The target is a VRR-NUC domain-containing protein from an unclassified Rathayibacter, possibly just one domain of it: MAAIQQVPNLTVAEYNLLRAKQTTEAGLQREVIARAELRRWMSYHTHDSRRSNPGYPDLHLVHPGAGLSLFLELKTHTGRVRPEQRTWIDALRATGHRAYLVRPLDLFEGTVDHLLDPRNAATWPGETA

Our starting binder is an antibody Fv, with VH and VL each numbered sequentially: VH: QVQLQQSGAELVKPGASVKLSCKASGYSITRYLMHWVKQRPGQGLEWIGEIDASLGFINYNQIFEGKATLTVDKSSTTAYLQLSSLTSEDSAVYYCARTLYGYYAMDYWGQGTSVTVSS VL: DIVMTQSPSSLTVTAGEKVTMTCKSSQSLLSSSTGKNELTWYQQIPGQPPKLLIYWASTRESGVPDRFTGSGSGTDFTLTISSVQAEDLAVYYCQNNLYIQFTFGVGTKLELK

Computed backbone of the complex, before any changes:
Amino acid sequence: MAAIQQVPNLTVAEYNLLRAKQTTEAGLQREVIARAELRRWMSYHTHDSRRSNPGYPDLHLVHPGAGLSLFLELKTHTGRVRPEQRTWIDALRATGHRAYLVRPLDLFEGTVDHLLDPRNAATWPGETA
Amino acid sequence: QVQLQQSGAELVKPGASVKLSCKASGYSITRYLMHWVKQRPGQGLEWIGEIDASLGFINYNQIFEGKATLTVDKSSTTAYLQLSSLTSEDSAVYYCARTLYGYYAMDYWGQGTSVTVSS
Amino acid sequence: DIVMTQSPSSLTVTAGEKVTMTCKSSQSLLSSSTGKNELTWYQQIPGQPPKLLIYWASTRESGVPDRFTGSGSGTDFTLTISSVQAEDLAVYYCQNNLYIQFTFGVGTKLELK
């Protein structure tokens, strides 16, 4: 990626938004998986999407040591959530599973690292905290 | 066990370029941002820029644009600072330092590399 | 540009005395997105790289002795050493972590009699 040019007095939050707008879904997925594996999560991702039901979450993470499971739908900064994706997230939540949307800003602002820390299961950010 | 090992002192002529290295070990370089900081005697600390080894983003302090170039080699876990068109104003100690995503305090610093530009 | 002003430029004190030094930012460092004051303190012992002491204005880094206390908010910040020890002889820098320039103050030098 090219260097991001800046205007003087840009905040970190404003800069993170610029990075978020330039982050690809593939880059986000690679980084989330790498951070999960470093914390001993097992990961499955829909590499073979031709064989997945429409809207099934991109990423399923399992932490055997902590007894946790986590489903993540990954989106670019501006990516729209499709109706079938929302249906899957809602169904997973209704059946007791942890399912979240993750965008690049969540990476840059530390939300992903919070979600992936198995000691934070009771204090997960957003809709479940 | 975290280590940021910087390259040795440089004595260079005005107008030349120099490339400084910072070898990271004991942690995953792709989980942290790598920063570079300049310290001239009596002038304090001055942020040069940062590089994201994972996603490839680079952010320069505006006053160092055109002077500094940041790169990273993920396979050798080494970050680089190149300084071009050297003048006596570039004589300083240069540090690499890391920050975690979402957190901008520099929790570990390299030992520093002295650059002396002599006429 | 964000200007970080530290005072005094130097202090000379007796071991065991309380030391207070200040850091002022030309703009508020209270982040509306995190709710934290994005102000960091570093210690630099002569001949060594800077070492992280305090982040978010008042949170001590792991391994930093309790005698170091950071306080303040917005534009006005204070580092206090409750009982100065010989190993505390250093230059102390504050840094803005809210705005991208990540501007440092010029430092306060602590000397012991």
């Amino acid at each position: 990626m090219a260097a991001i040019q800046q205007v003087p007095n840009l905040t970190v939050a404003e800069y993170n938004l610029l990075r978020a707008k330039q982050t690809t879904e593939a880059g986000l997925q690679r980084e989330v998986i790498a951070r999960a594996e470093l914390r001993r999560w097992m990961s499955y991702h829909t590499h073979d999407s031709r064989r997945s039901n429409p809207g099934y979450p991109d990423l399923h993470l399992v932490h055997p040591g902590a007894g946790l499971s986590l489903f993540l739908e990954l989106k670019t900064h501006t990516g729209r959530v499709r109706p079938e994706q929302r249906t899957w997230i809602d169904a997973l939540r209704a059946t007791g599973h942890r399912a979240y949307l993750v965008r690049p800003l969540d990476l840059f602002e530390g939300t992903v690292d919070h979600l992936l820390d198995p000691r934070n299961a009771a204090t997960w950010p957003g809709e479940t905290a | 066990q975290v280590q940021l090992q910087q390259s040795g002192a440089e004595l260079v002529k005005p107008g030349a370029s120099v490339k400084l290295s910072c070898k990271a070990s004991g942690y995953s370089i792709t989980r942290y941002l790598m920063h570079w900081v300049k310290q001239r005697p009596g002038q304090g600390l001055e942020w040069i820029g940062e590089i994201d080894a994972s996603l490839g983003f680079i952010n320069y302090n505006q006053i160092f644009e055109g002077k500094a170039t940041l790169t990273v080699d993920k396979s050798s876990t080494t970050a680089y600072l190149q300084l071009s068109s050297l003048t006596s104003e570039d004589s300083a100690v240069y540090y690499c330092a890391r920050t975690l995503y979402g957190y901008y305090a520099m929790d570990y610093w390299g030992q520093g590399t002295s650059v002396t530009v002599s006429s | 540009d964000i200007v970080m002003t530290q005072s005094p430029s130097s202090l000379t004190v007796t071991a065991g005395e309380k030391v207070t030094m200040t850091c002022k930012s030309s703009q508020s460092l209270l982040s509306s997105s995190t709710g934290k004051n994005e102000l960091t303190w570093y210690q630099q012992i002569p001949g060594q790289p800077p070492k992280l002491l305090i982040y978010w204005a008042s949170t001590r880094e792991s391994g930093v002795p309790d005698r170091f206390t950071g306080s303040g908010s917005g534009t006005d910040f204070t580092l206090t050493i409750s009982s100065v020890q010989a190993e505390d002889l250093a230059v102390y820098y504050c840094q803005n972590n809210l705005y991208i320039q990540f501007t440092f103050g010029v430092g306060t030098k602590l000397e012991l009699k």

The site combines the target's extended N-terminal segment with helices bearing Val12, Tyr15, Arg19, Glu31, Arg35 and Phe108. CDR-H2 lies against Ile4, Arg19 and Phe108, CDR-H3 reaches Val12, Arg35 and Leu107, and CDR-L3 follows the stretch from Asn9 to Val12. Every structure and outcome here comes from computation, not measurement.

## Design 1: VH G56P

We begin in CDR-H2, where VH Gly56 just grazes target Met1. Benchmarked against the parent sequence, G56P ranks lower for predicted binding. No reliable pose emerges, but proline may forbid a backbone shape that glycine allows.

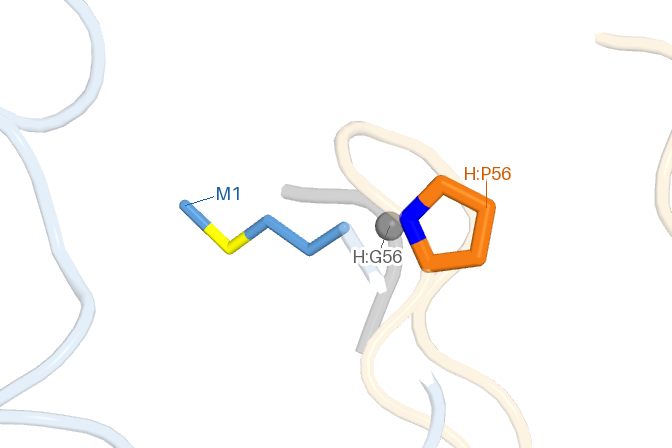
VH G56P near target Met1, overlaid on the parent's pose, with the old side chain gray, the new one orange and target residues blue. Only one of the repeated predictions is pictured each time, with dashes for its possible hydrogen bonds; the discussion ignores those that don't recur across predictions.

## Design 2: VH L55K

Next door, VH Leu55 rests against target Gly27 and Phe108. With L55K, the binder is predicted to grip the target far worse. Its placement is uncertain; plausibly, a charged group is unwelcome on this nonpolar patch.

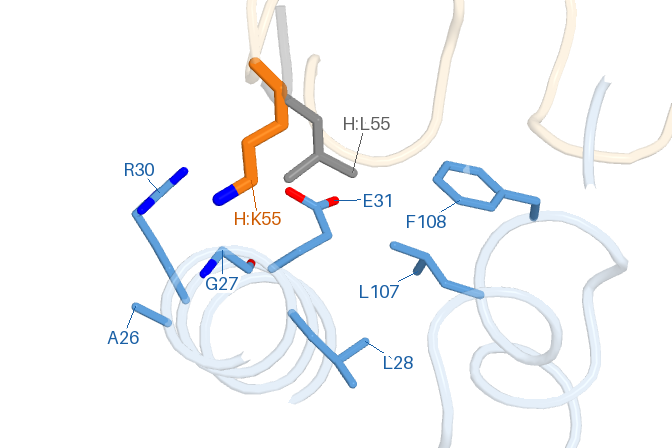
VH L55K, overlaid on the parent's pose, near target Gly27, Glu31 and Phe108.

## Design 3: VH L55I/Y101T/M106E

Here Leu55 changes along with two CDR-H3 residues: Tyr101, which lies against target Arg35 and Leu107, and Met106, which has no lasting contact. This variant behaves in the model as a severely compromised binder, without a dependable pose. Losing the aromatic ring, reshaping position 55 or adding a charge could each be responsible.

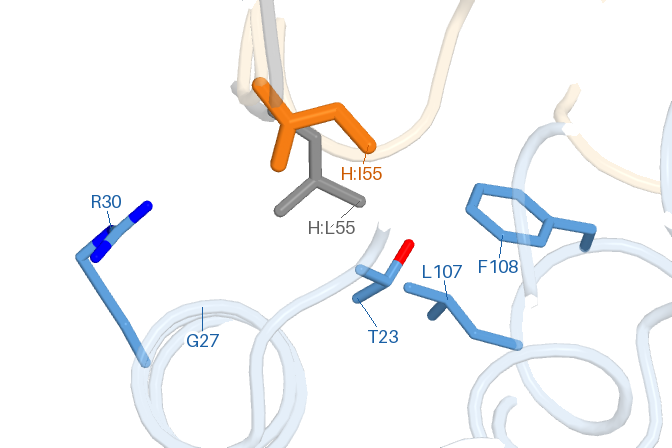
VH L55I, overlaid on the parent's pose, near target Gly27, Leu107 and Phe108.

## Design 4: VH E50D/F57L

VH Glu50 only brushes target Tyr15, while Phe57 nestles among Ile4, Arg19, Gln22 and Phe108. One would expect E50D/F57L to bind much more weakly than the parent sequence. Again the pose is unresolved. Leucine may underfill the space the ring occupied, though we cannot separate that from shortening the acid.

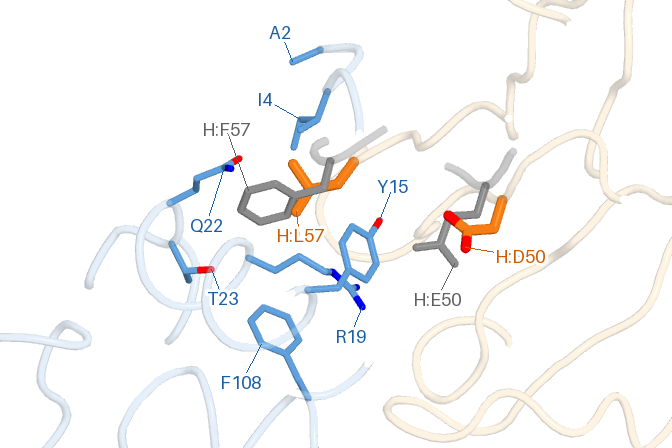
VH E50D/F57L with target Ile4, Tyr15, Arg19, Gln22 and Phe108.

## Design 5: VH L55K/G56A

This design replaces both Leu55, on target Gly27 and Phe108, and Gly56, near Met1. Against the parent sequence, it ranks far lower for predicted binding and has no trustworthy pose. Lysine alone already did this, so we learn only that alanine offers no rescue.

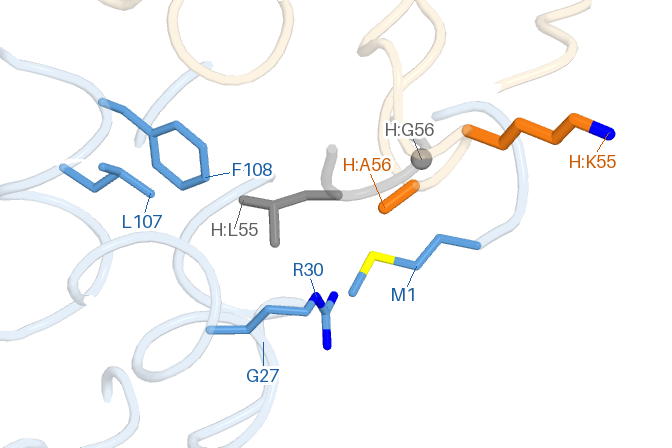
VH L55K/G56A, overlaid on the parent's pose, near target Met1, Gly27 and Phe108.

## Design 6: VH S54K

VH Ser54 hydrogen-bonds to target Glu31. With S54K, the modelled grip is worse. Lysine could in principle pair with glutamate, but no convincing pose appears; perhaps the long side chain does not fit where a small hydroxyl did.

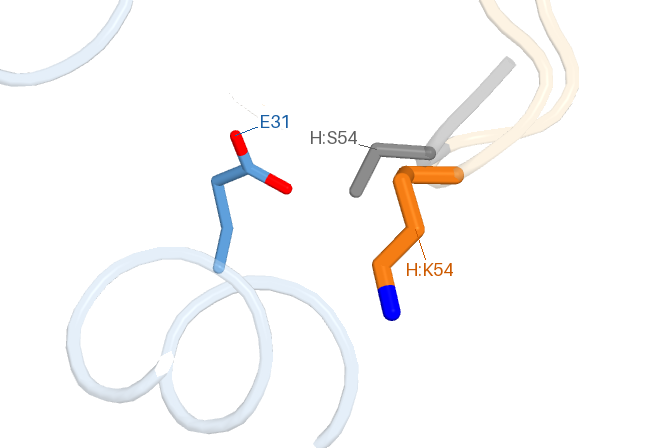
VH S54K beside target Glu31.

## Design 7: VH S54P/Y101F and VL I100F

Besides VH Ser54, on target Glu31, and VH Tyr101, on Arg35 and Leu107, we now change VL Ile100. It touches target Gln6, Leu10, Val12 and Tyr15, and pairs its backbone with Leu10. The variant is modelled as a badly compromised binder, with no settled pose. Lost hydroxyls, a constrained loop or crowding by the new VL ring could all contribute.

None of the replacements so far is kept.

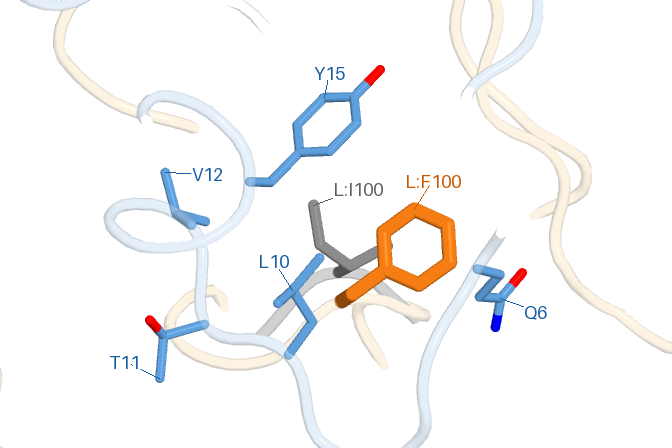
VL I100F among target Gln6, Leu10, Val12 and Tyr15.

## Design 8: VH G102K and VL L98Y

Both original residues form backbone-to-backbone hydrogen bonds, VH Gly102 with target Phe108 and VL Leu98 with Val12. One would expect this variant to bind about as tightly as the parent sequence.

VH Lys102 meets target Glu109 but gives up the backbone bond, while VL Tyr98 keeps its bond and adds Thr11. Elsewhere, VH Glu50 gains a salt bridge to target Arg19, but VH Phe57 leaves Phe108 and VH Tyr101 leaves Arg35 and Leu107. Gains and losses appear to cancel, and the parent stays.

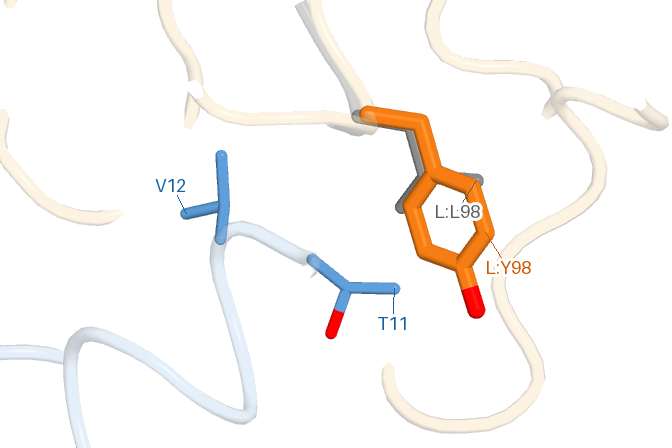
VL L98Y beside target Thr11 and Val12.

## Design 9: VH R31Y/L100P and VL L98Q

VH Arg31, in CDR-H1, hardly reaches target Arg35, VH Leu100 has no persistent contact, and VL Leu98 has its backbone bond to Val12. Benchmarked against the parent sequence, this variant ranks higher for predicted binding, and we carry all three forward.

VH Tyr31 spreads over target Arg35, Leu38 and Arg39, and VH Tyr101 gains Phe108. VL Gln98 keeps the bond and adds Thr11. VH Pro100 stays off the target but may stiffen CDR-H3. Broader packing is a plausible explanation, though no single replacement can claim it.

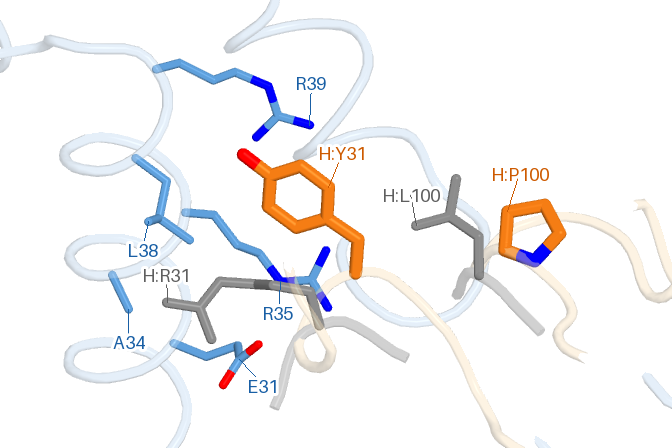
VH R31Y/L100P with target Arg35, Leu38 and Arg39.

## Design 10: VH Y32N and VL N97T

VH Tyr32 has no regular partner on the target, and VL Asn97 only skims Val12. With these replacements, the binder is predicted to grip better, and it becomes the parent sequence.

VH Asn32 hydrogen-bonds to target Arg35, a natural partner for an amide oxygen. VL Thr97 remains peripheral, and VH Asn59 loses its packing on Tyr15. The new bond may help, but neither replacement is tried alone.

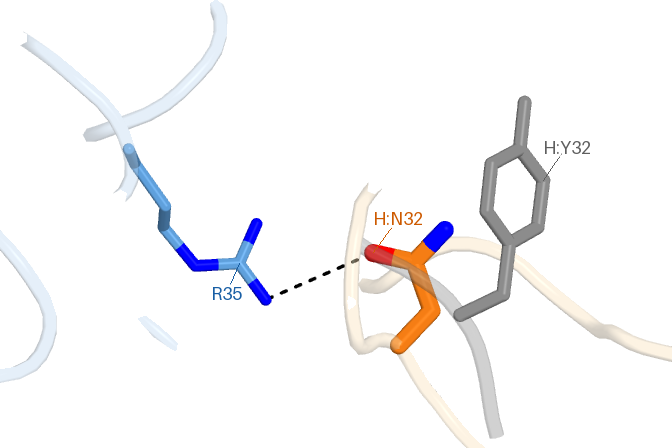
VH Y32N beside target Arg35.

## Design 11: VL Q98G

VL Gln98 leans on target Thr11 and holds the backbone bond to Val12. Q98G behaves in the model as an improved binder, and we keep it.

The Thr11 contact goes, but the bond survives. VL Ile100 and Gln101 both gain backbone hydrogen bonds to target Asn9, and Ile100 also packs against it. Glycine probably lets the loop settle closer, which seems worth more than this side chain's own contact.

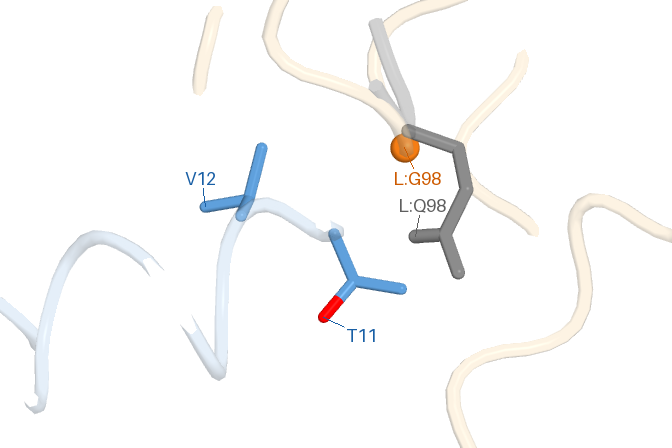
VL Q98G beside target Thr11 and Val12.

## Design 12: VH Y31R/L33P

In the current parent, VH Tyr31 merely grazes target Leu38, and VH Leu33 grazes Arg19. One would expect Y31R/L33P to bind more tightly, so both replacements are carried forward.

Arginine is back at VH 31, now forming a salt bridge with target Glu31, bonding through the backbone to Arg35, and packing on Arg35 and Leu38. VH Ile51 and Ile58 also pick up Met1. The same arginine did little at the start, so its surroundings likely matter: Pro33, without steady target contact itself, may help position the loop.

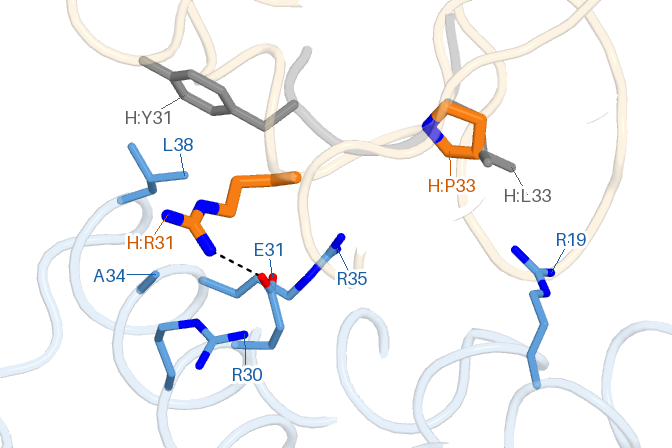
VH Y31R/L33P with target Arg19, Glu31, Arg35 and Leu38.

## Design 13: VH N32S/L55Q

VH Asn32 now touches target Arg35 only lightly, and Leu55 sits on Glu31 and Phe108. Set against the parent sequence, N32S/L55Q ranks lower for predicted binding and is dropped.

Ser32 is similarly marginal. Gln55 keeps Phe108 but loses Glu31, and VH Ile51 lets go of Met1. This fits a preference for leucine at 55, although serine may share the blame.

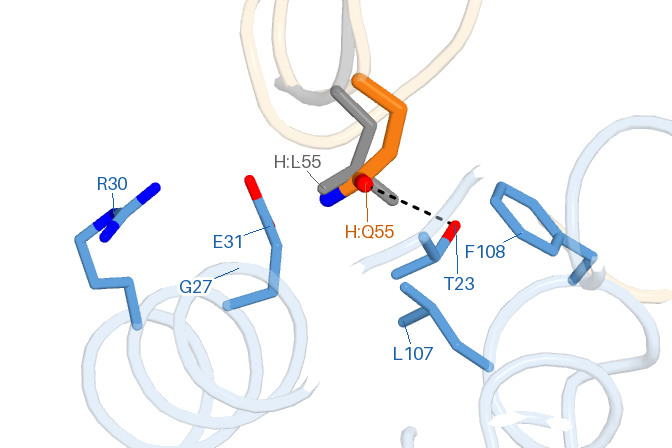
VH L55Q near target Glu31 and Phe108.

## Design 14: VH N32R and VL Y99F/I100V

VH Asn32 is at the fringe of target Arg35. VL Tyr99 covers Asn9 and Thr11, and VL Ile100 contacts Asn9, Leu10, Val12 and Tyr15. With these replacements, the predicted grip is worse, so the parent stays.

VH Arg32 brings positive charge close to target Arg39, and VH Arg31 loses hold of Arg35. VL Phe99 keeps its contacts, but the smaller Val100 loses Asn9 and Val12 while gaining Gln6. The salt bridge to target Arg19 passes from VH Asp52 to Glu50. Repulsion and thinner packing are both reasonable suspects.

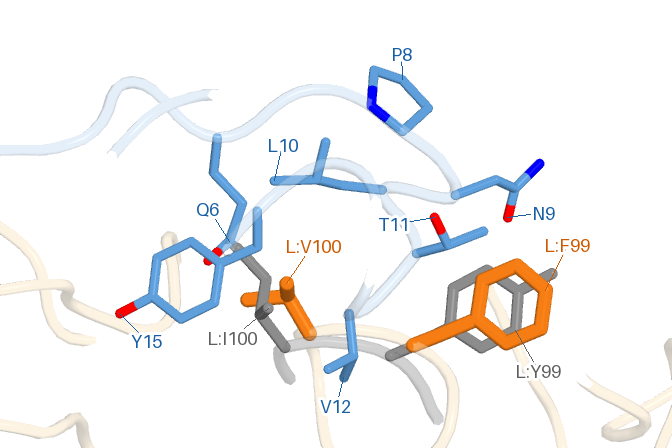
VL Y99F/I100V along target Asn9, Leu10, Thr11, Val12 and Tyr15.

## Design 15: VH R31K

VH Arg31 pairs with target Glu31 and engages Arg35 and Leu38. R31K is modelled as a compromised binder, and we retain arginine. Lysine makes the same contacts, so they do not explain the drop; arginine's broad, flat guanidinium group may simply fit better.

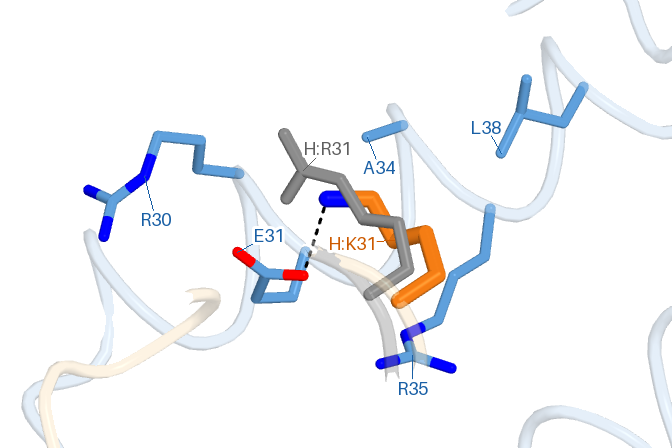
VH R31K with target Glu31, Arg35 and Leu38.

## What the predictions favor

The best overall is design 12, with a confidently modelled interface and far better predicted binding than the start. Its net replacements are VH Y32N/L33P/L100P and VL N97T/L98G: VH: QVQLQQSGAELVKPGASVKLSCKASGYSITRNPMHWVKQRPGQGLEWIGEIDASLGFINYNQIFEGKATLTVDKSSTTAYLQLSSLTSEDSAVYYCARTPYGYYAMDYWGQGTSVTVSS VL: DIVMTQSPSSLTVTAGEKVTMTCKSSQSLLSSSTGKNELTWYQQIPGQPPKLLIYWASTRESGVPDRFTGSGSGTDFTLTISSVQAEDLAVYYCQNTGYIQFTFGVGTKLELK

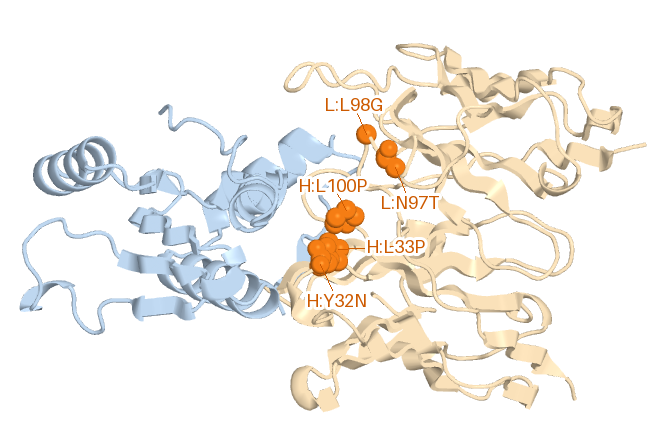
The final complex, target pale blue and binder pale orange, with side chains that differ from the start as orange spheres.

In VH, the predictions favor nonpolar packing around target Phe108 from Leu55 and Tyr101, with aromatic Phe57 against Ile4, Arg19 and Gln22. They favor small residues at 54 and 56, and Gly102 keeps a backbone bond to Phe108. Charges pair at specific places: VH Arg31, in its reshaped loop, with target Glu31, and VH Asp52 with Arg19, which VH Tyr104 also hydrogen-bonds.

In VL, they favor backbone hydrogen bonds along target Asn9 to Val12, with glycine at 98, an aromatic ring at 99 and isoleucine at 100.

Avoid lysine at VH 31, 54 or 55 and proline at VH 56, each predicted to weaken binding on its own. With less certainty, since these came in combinations, avoid shrinking VH Phe57 or Tyr101, resizing VL Ile100, or placing positive charge at VH 32 beside the target's arginines.